# Designing a minibinder against a bacterial single-stranded DNA-binding protein

The binder covers a patch of this bacterial single-stranded DNA-binding protein where a helix lies beside a β-strand that runs into a short helical turn. The surface mixes hydrophobic side chains with polar and acidic ones.

Target sequence: MARSSANITVKGNNVIDVELRYANSGTAMLRLRLAVERWKRNGEDWEKTQTSFVNCQLWGDLAEQTSTIVQKGMRCQVEGRLEERSWEDATTGDTRYAMQVVADDVFIPVEDIESMVRVQRGDKSQAKPQQSSAPAASAPAGDPFDEELDF

Starting binder, 72 residues: GPADATATIPARAASLSIRARRISPNTIEVRIKVGGTSHVFRLPVDPSRRWYLRISADDDTVTVTIRARDAQ

All structures and binding effects described here are computed, not measured. Each variant is built on the running best and compared with it. Mutations always refer to the binder.

## Variant 1

What does Leu43Val/Leu53Gln do? Leu43, in strand 3, only grazes target Val110. Leu53, in strand 4, rests against target Ile113 and forms a backbone hydrogen bond with Ile108.

Prediction: The variant is predicted to bind much more weakly, and no reliable pose emerges. A polar amide probably suits the hydrophobic surroundings of position 53 poorly, though Leu43Val may contribute.

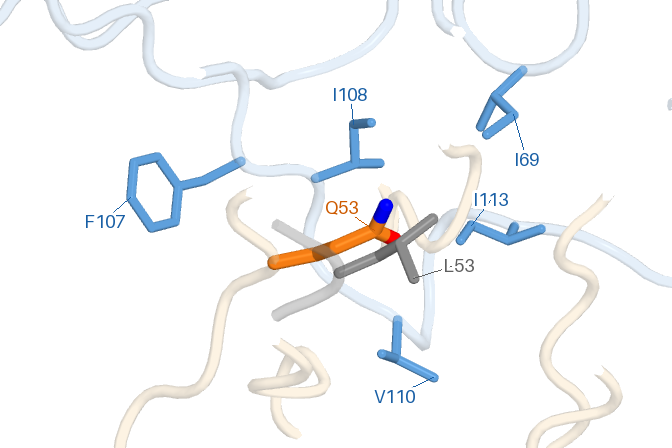
Leu53Gln, overlaid on the earlier pose near target Ile108 and Ile113, with the old side chain gray, the new one orange and target residues blue. The close-ups each come from a single predicted structure, whose polar contacts are dashed; the text goes by what most predictions agree on, which may be fewer bonds.

## Variant 2

How does Ser15Arg/Arg69Met fare? Ser15 sits in a loop without lasting target contact, while Arg69 in strand 5 leans on target Phe107.

Prediction: The modelled interaction gets stronger, making this the running best. Met69 keeps the Phe107 contact, and Arg15 stays free. Elsewhere, binder Arg22 gains a salt bridge to target Glu111 and a backbone hydrogen bond to Glu114, which binder Arg21 also touches. Uncharged methionine may suit the aromatic ring better, but neither mutation is tested alone.

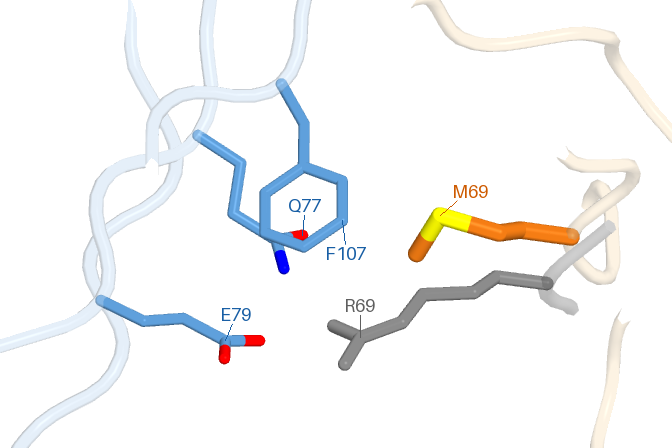
Arg69Met beside target Gln77, Glu79 and Phe107.

## Variant 3

What follows from Arg21Asn/Trp51Ile? Arg21 in strand 1 touches target Glu114. Trp51 in strand 4 covers target Val110 and pairs with its backbone.

Prediction: The pair is expected to hurt badly, leaving the binder's placement uncertain. Isoleucine may be too small to replace the indole ring, and asparagine removes a positive charge near an acidic stretch of the target.

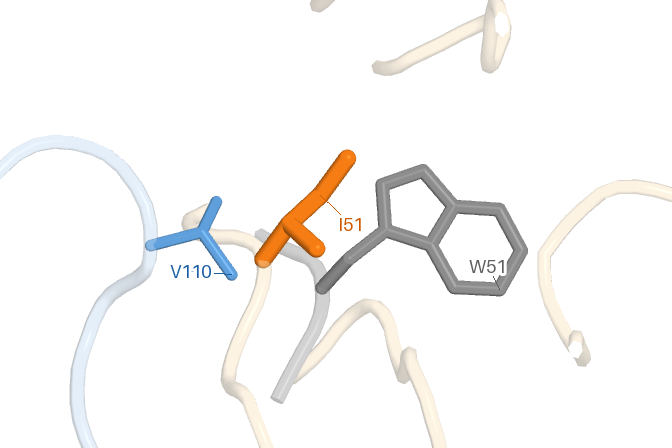
Trp51Ile next to target Val110.

## Variant 4

What about Arg19His/Ile28Val/Trp51Tyr? Arg19 in strand 1 has no persistent partner, Ile28 in strand 2 contacts target Val110 and Glu111, and Trp51 also lies on Val110.

Prediction: This combination is computed to be highly unfavorable, with no dependable pose. Two side chains around Val110 shrink together, which may loosen the packing there.

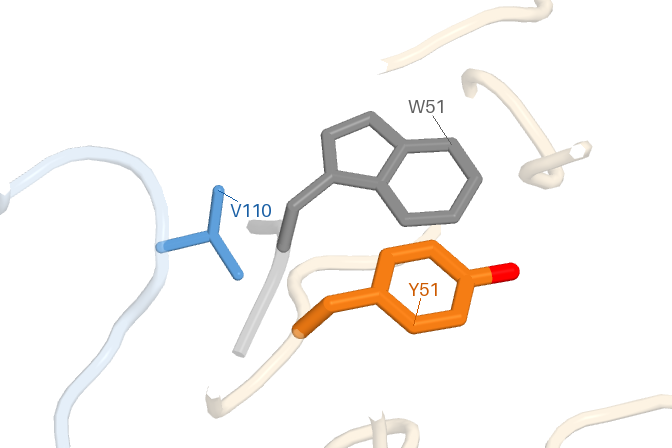
Trp51Tyr next to target Val110.

## Variant 5

How does the complex respond to Arg21His/Leu53Val/Ile55Ser? Arg21 meets target Glu114. In strand 4, Leu53 and Ile55 touch target Ile113 and Leu62, respectively, and pair with the backbone of Ile108 and Val106.

Prediction: The mutations are predicted to destabilize the complex severely, and the binder finds no convincing position. Valine and serine probably leave the hydrophobic space between the target's helix and strand underfilled.

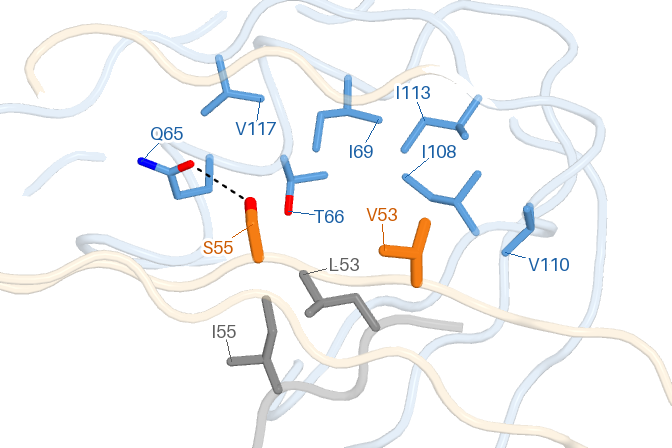
Leu53Val and Ile55Ser among target Gln65, Thr66, Ile69, Ile108 and Ile113.

## Variant 6

What is the effect of Ala13Gly/Arg42Val? Loop residue Ala13 brushes target Asp61, and Arg42 in strand 3 makes no regular contact.

Prediction: Modelled binding is about the same, so the running best stays. Gly13 forms a backbone hydrogen bond to Asp61, binder Ala20 reaches target Glu114, and Val42 remains off the interface. Glycine's added flexibility may offset the new contacts.

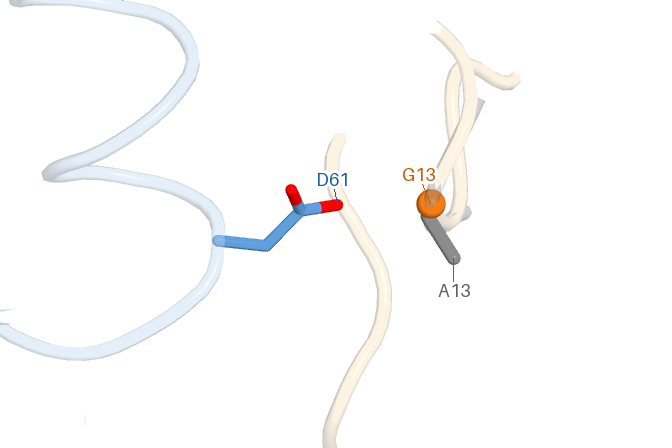
Ala13Gly near target Asp61.

## Variant 7

Where does Ile28Gln/Lys33Arg lead? Both sites are in strand 2, with Ile28 against target Val110 and Glu111, and Lys33 against Leu149 and Phe151 in the target's tail.

Prediction: The variant is predicted to bind more weakly. Gln28 only skims Val110 and Glu114, and Arg33 has no stable partner. Binder Ala20 gains contact with Glu114, but the salt bridge from binder Arg22 to Glu111 disappears. Position 28 may prefer a hydrophobic side chain, although the lost tail contacts could also matter.

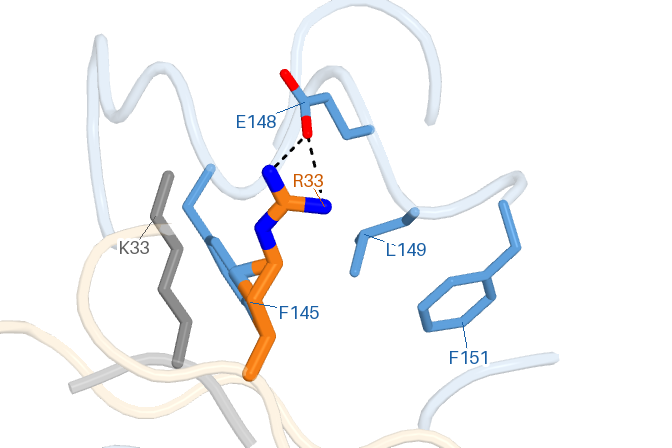
Lys33Arg with target Phe145, Glu148, Leu149 and Phe151.

## Variant 8

What happens with Ala20Glu/Arg21Trp/Tyr52Ile? Ala20 in strand 1 sits against target Val110, and Arg21 against Glu114. Tyr52 in strand 4 spans target Phe107, Ile108 and Pro109.

Prediction: The modelled interaction gets far weaker, and no trustworthy pose remains. Likely causes include a new negative charge near the target's acidic turn and the loss of a broad ring at position 52.

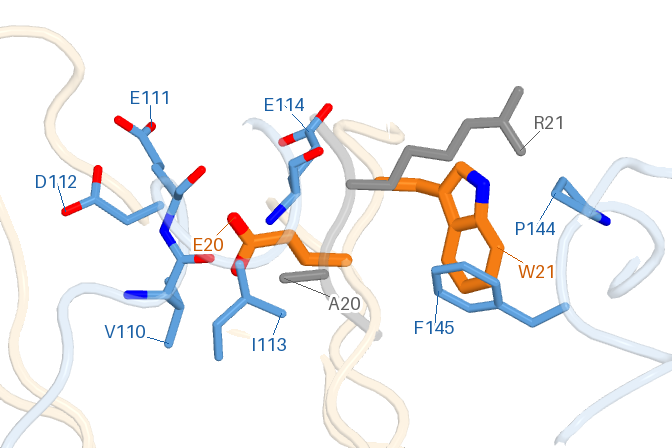
Arg21Trp and Ala20Glu, overlaid on the earlier pose near target Val110, Glu111, Ile113 and Glu114.

## Variant 9

How does Ile28Leu/Arg42Val/Arg67Glu compare? Ile28 contacts target Val110 and Glu111, Arg42 has no steady partner, and Arg67 in strand 5 lightly touches target Phe107.

Prediction: The set is expected to help and becomes the running best. Leu28 rests on Glu111, Val42 stays clear, and Glu67 still just reaches Phe107. Binder Arg21 loses its packing on target Glu114, and Arg22 its hydrogen bond there. Leucine preserves hydrophobic bulk, but the contacts do not explain the gain.

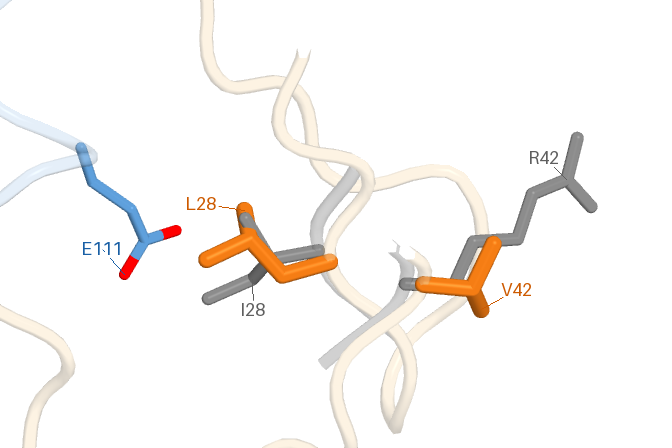
Ile28Leu and Arg42Val with target Glu111, the old binder overlaid on the new pose.

## Variant 10

What comes of Arg21Lys/Leu28Asp/Tyr52Phe? Arg21 now grazes target Glu114, Leu28 lies on Glu111, and Tyr52 covers Phe107, Ile108 and Pro109.

Prediction: Binding is predicted to be much weaker. Phe52 keeps the ring's contacts, but Lys21 and Asp28 have no lasting partners. Binder Ala20 and Ile55 lose their packing on target Val110 and Ile108. Binder Arg50 replaces Arg22 in bridging to Glu111, while coming close to the like-charged target Arg75. Repulsion between Asp28 and Glu111 is a plausible cause.

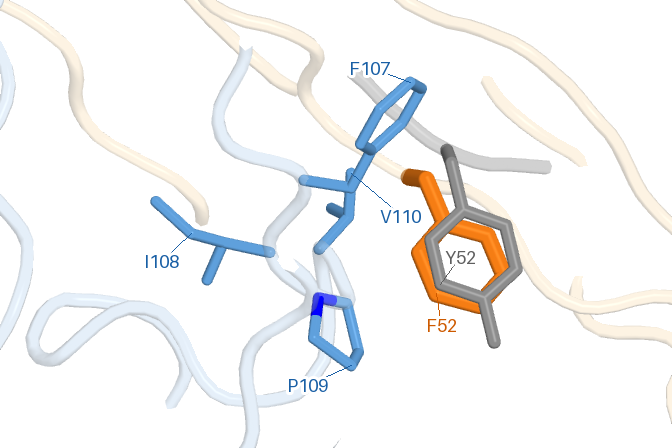
Tyr52Phe against target Phe107, Ile108, Pro109 and Val110.

## Variant 11

What does Arg12Tyr/Ile18Val/Tyr52Phe change? Loop residue Arg12 barely reaches target Asp61, Ile18 in strand 1 contacts Ile113, and Tyr52 lies across Phe107, Ile108 and Pro109.

Prediction: These mutations are predicted to stabilize the complex and are carried forward. Tyr12 packs against Asp61, Val18 touches both Ile69 and Ile113, and Phe52 retains its partners. Binder Ala11 gains a backbone hydrogen bond to target Gln65, while binder Ile55 and Ile66 reach target Thr66 and Val110. A closer fit along the helix may explain the gain. Phe52's compatibility here suggests that the other mutations hurt variant 10.

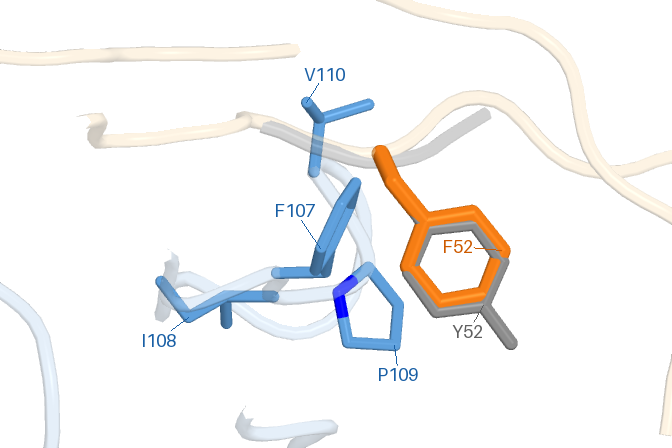
Tyr52Phe beside target Phe107, Ile108, Pro109 and Val110.

## Variant 12

What results from Pro25Glu/Val40Thr/Pro44Val? Pro25 is in a loop, the other two are in strand 3, and none holds a target contact.

Prediction: The change is computed to be strongly unfavorable. The new residues also stay off the target. Binder Tyr12 leaves target Asp61, and binder Arg50 loses contacts with Pro109 and Asp112, although binder Leu16 gains a backbone hydrogen bond to Gln65 and Trp51 gains packing on Val110. The effect is probably indirect, perhaps because the prolines help shape the binder's fold.

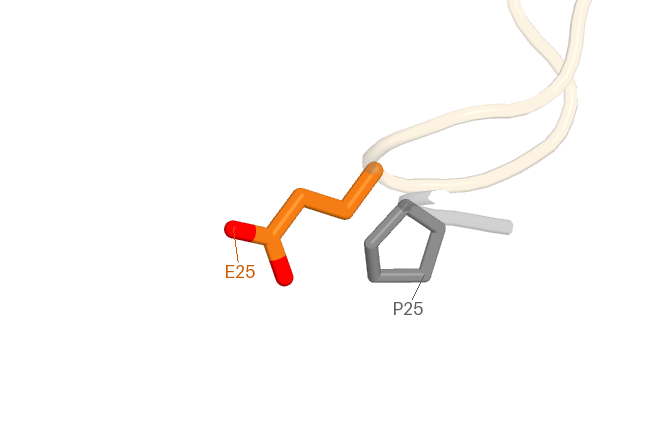
Pro25Glu, with no target residue near enough to be drawn.

## Variant 13

How does Ala11Glu/Ala13Leu/Ile55Leu turn out? Ala11 hydrogen-bonds through its backbone to target Gln65, and Ala13 brushes Asp61 and Gln65. Ile55 nestles among target Leu62, Gln65, Thr66 and Ile108.

Prediction: The modelled interaction weakens sharply. Both loop residues lose contact. Leu55 keeps Gln65, Thr66 and the backbone bond to Val106 but misses Leu62 and Ile108, and binder Ile66 leaves target Val110. Isoleucine's shape may fit this pocket better, or the larger loop residues may disturb the approach to the helix.

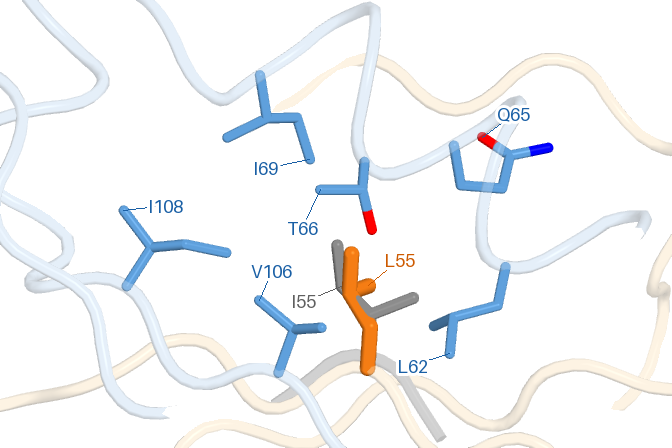
Ile55Leu among target Leu62, Gln65, Thr66, Val106 and Ile108.

## Variant 14

What does the model make of Asp4Arg/Phe52Pro/Val64Ala? Asp4 in a loop and Val64 in strand 5 have no regular target contacts. Phe52 covers target Phe107, Ile108 and Pro109.

Prediction: The mutations are expected to hurt greatly, and the pose becomes unreliable. Proline removes both the ring and a backbone NH, probably distorting the strand that pairs with the target.

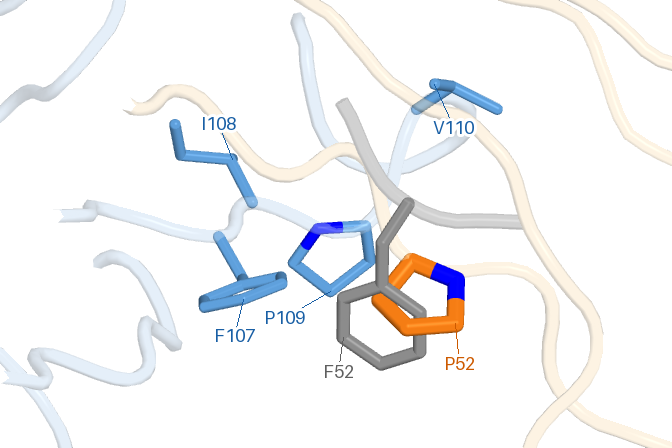
Phe52Pro, overlaid on the earlier pose beside target Phe107, Ile108 and Pro109.

## Variant 15

What follows from Leu16Gln/Arg54Leu/Ser56Pro? Leu16 in strand 1 touches target Gln65. In strand 4, Arg54 lies on target Phe107 and forms a salt bridge with Asp105, to which Ser56 hydrogen-bonds.

Prediction: The complex is predicted to be far less stable, with no well-defined arrangement. Both polar partners of Asp105 are replaced, and proline may again disrupt strand 4.

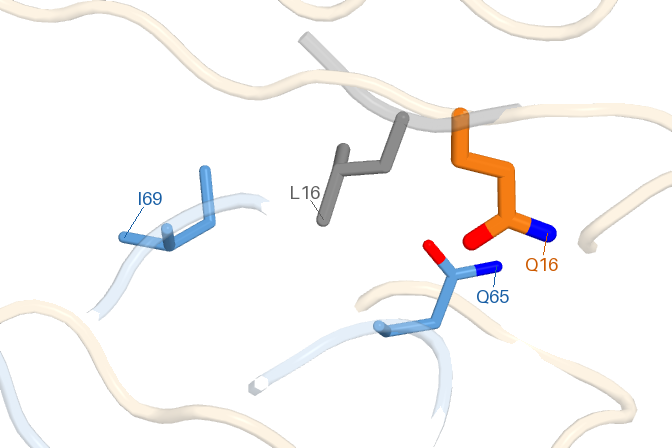
Leu16Gln, overlaid on the earlier pose near target Gln65 and Ile69.

## Variant 16

How does Phe52Leu/Leu53Asn fare? Phe52 spans target Phe107, Ile108 and Pro109. Leu53 contacts Ile69 and Ile113 and pairs with the backbone of Ile108.

Prediction: The variant is predicted to bind far more weakly and lacks a credible pose. Leucine probably covers less than the ring does, while asparagine brings a polar group into a hydrophobic site.

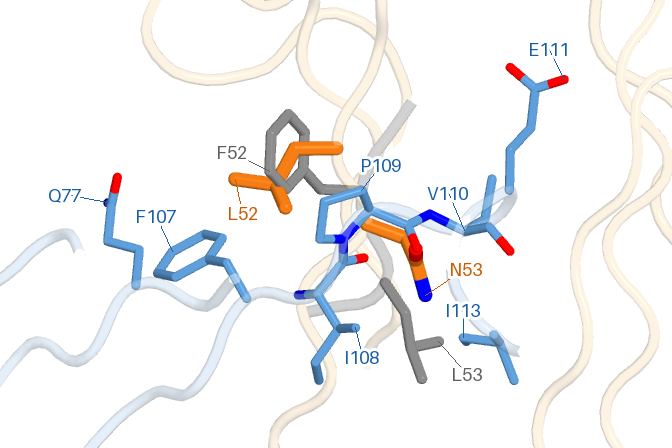
Leu53Asn and Phe52Leu, overlaid on the earlier pose near target Phe107, Ile108, Pro109 and Ile113.

## The overall best design

Variant 11 is the overall best: GPADATATIPAYAARLSVRARRISPNTLEVRIKVGGTSHVFVLPVDPSRRWFLRISADDDTVTVTIEAMDAQ

It carries Arg12Tyr/Ser15Arg/Ile18Val/Ile28Leu/Arg42Val/Tyr52Phe/Arg67Glu/Arg69Met. Its interface is confidently modelled, and it is predicted to bind much more tightly than the starting binder.

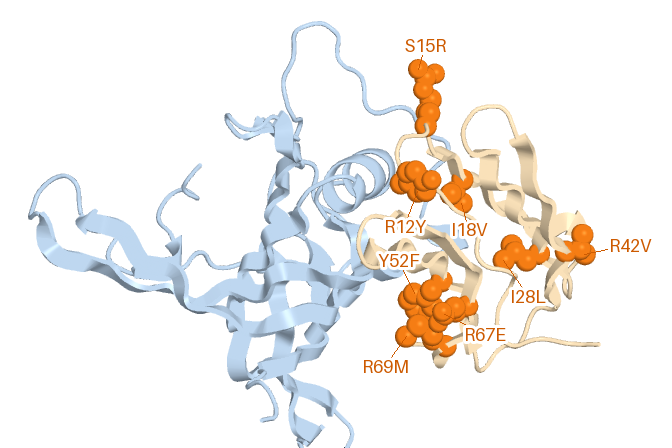
The final complex, with the target pale blue, the binder pale orange and side chains that differ from the start as orange spheres.

## What this target wants from a binder

The predictions favor an intact strand 4, with binder residues 51, 53, 55 and 57 pairing with the backbone of target Val110, Ile108, Val106 and Asp104. They favor keeping tryptophan at 51, an aromatic ring at 52 over target Phe107 and Pro109, leucine at 53 against Ile69 and Ile113, and isoleucine at 55 between the target's helix and strand.

Around this core, the best model places nonpolar side chains at binder positions 18, 20, 28 and 69, and a tyrosine at 12 against the helix. Binder Arg22, Arg50 and Arg54 meet target Glu111, Asp112 and Asp105, respectively, and Ser56 also bonds to Asp105.

The predictions disfavor proline in strand 4, smaller or polar residues at 53 and 55, acidic residues at 20 and 28, and possibly removal of the prolines at 25 and 44. Because every variant combines mutations, each single-position preference remains an inference.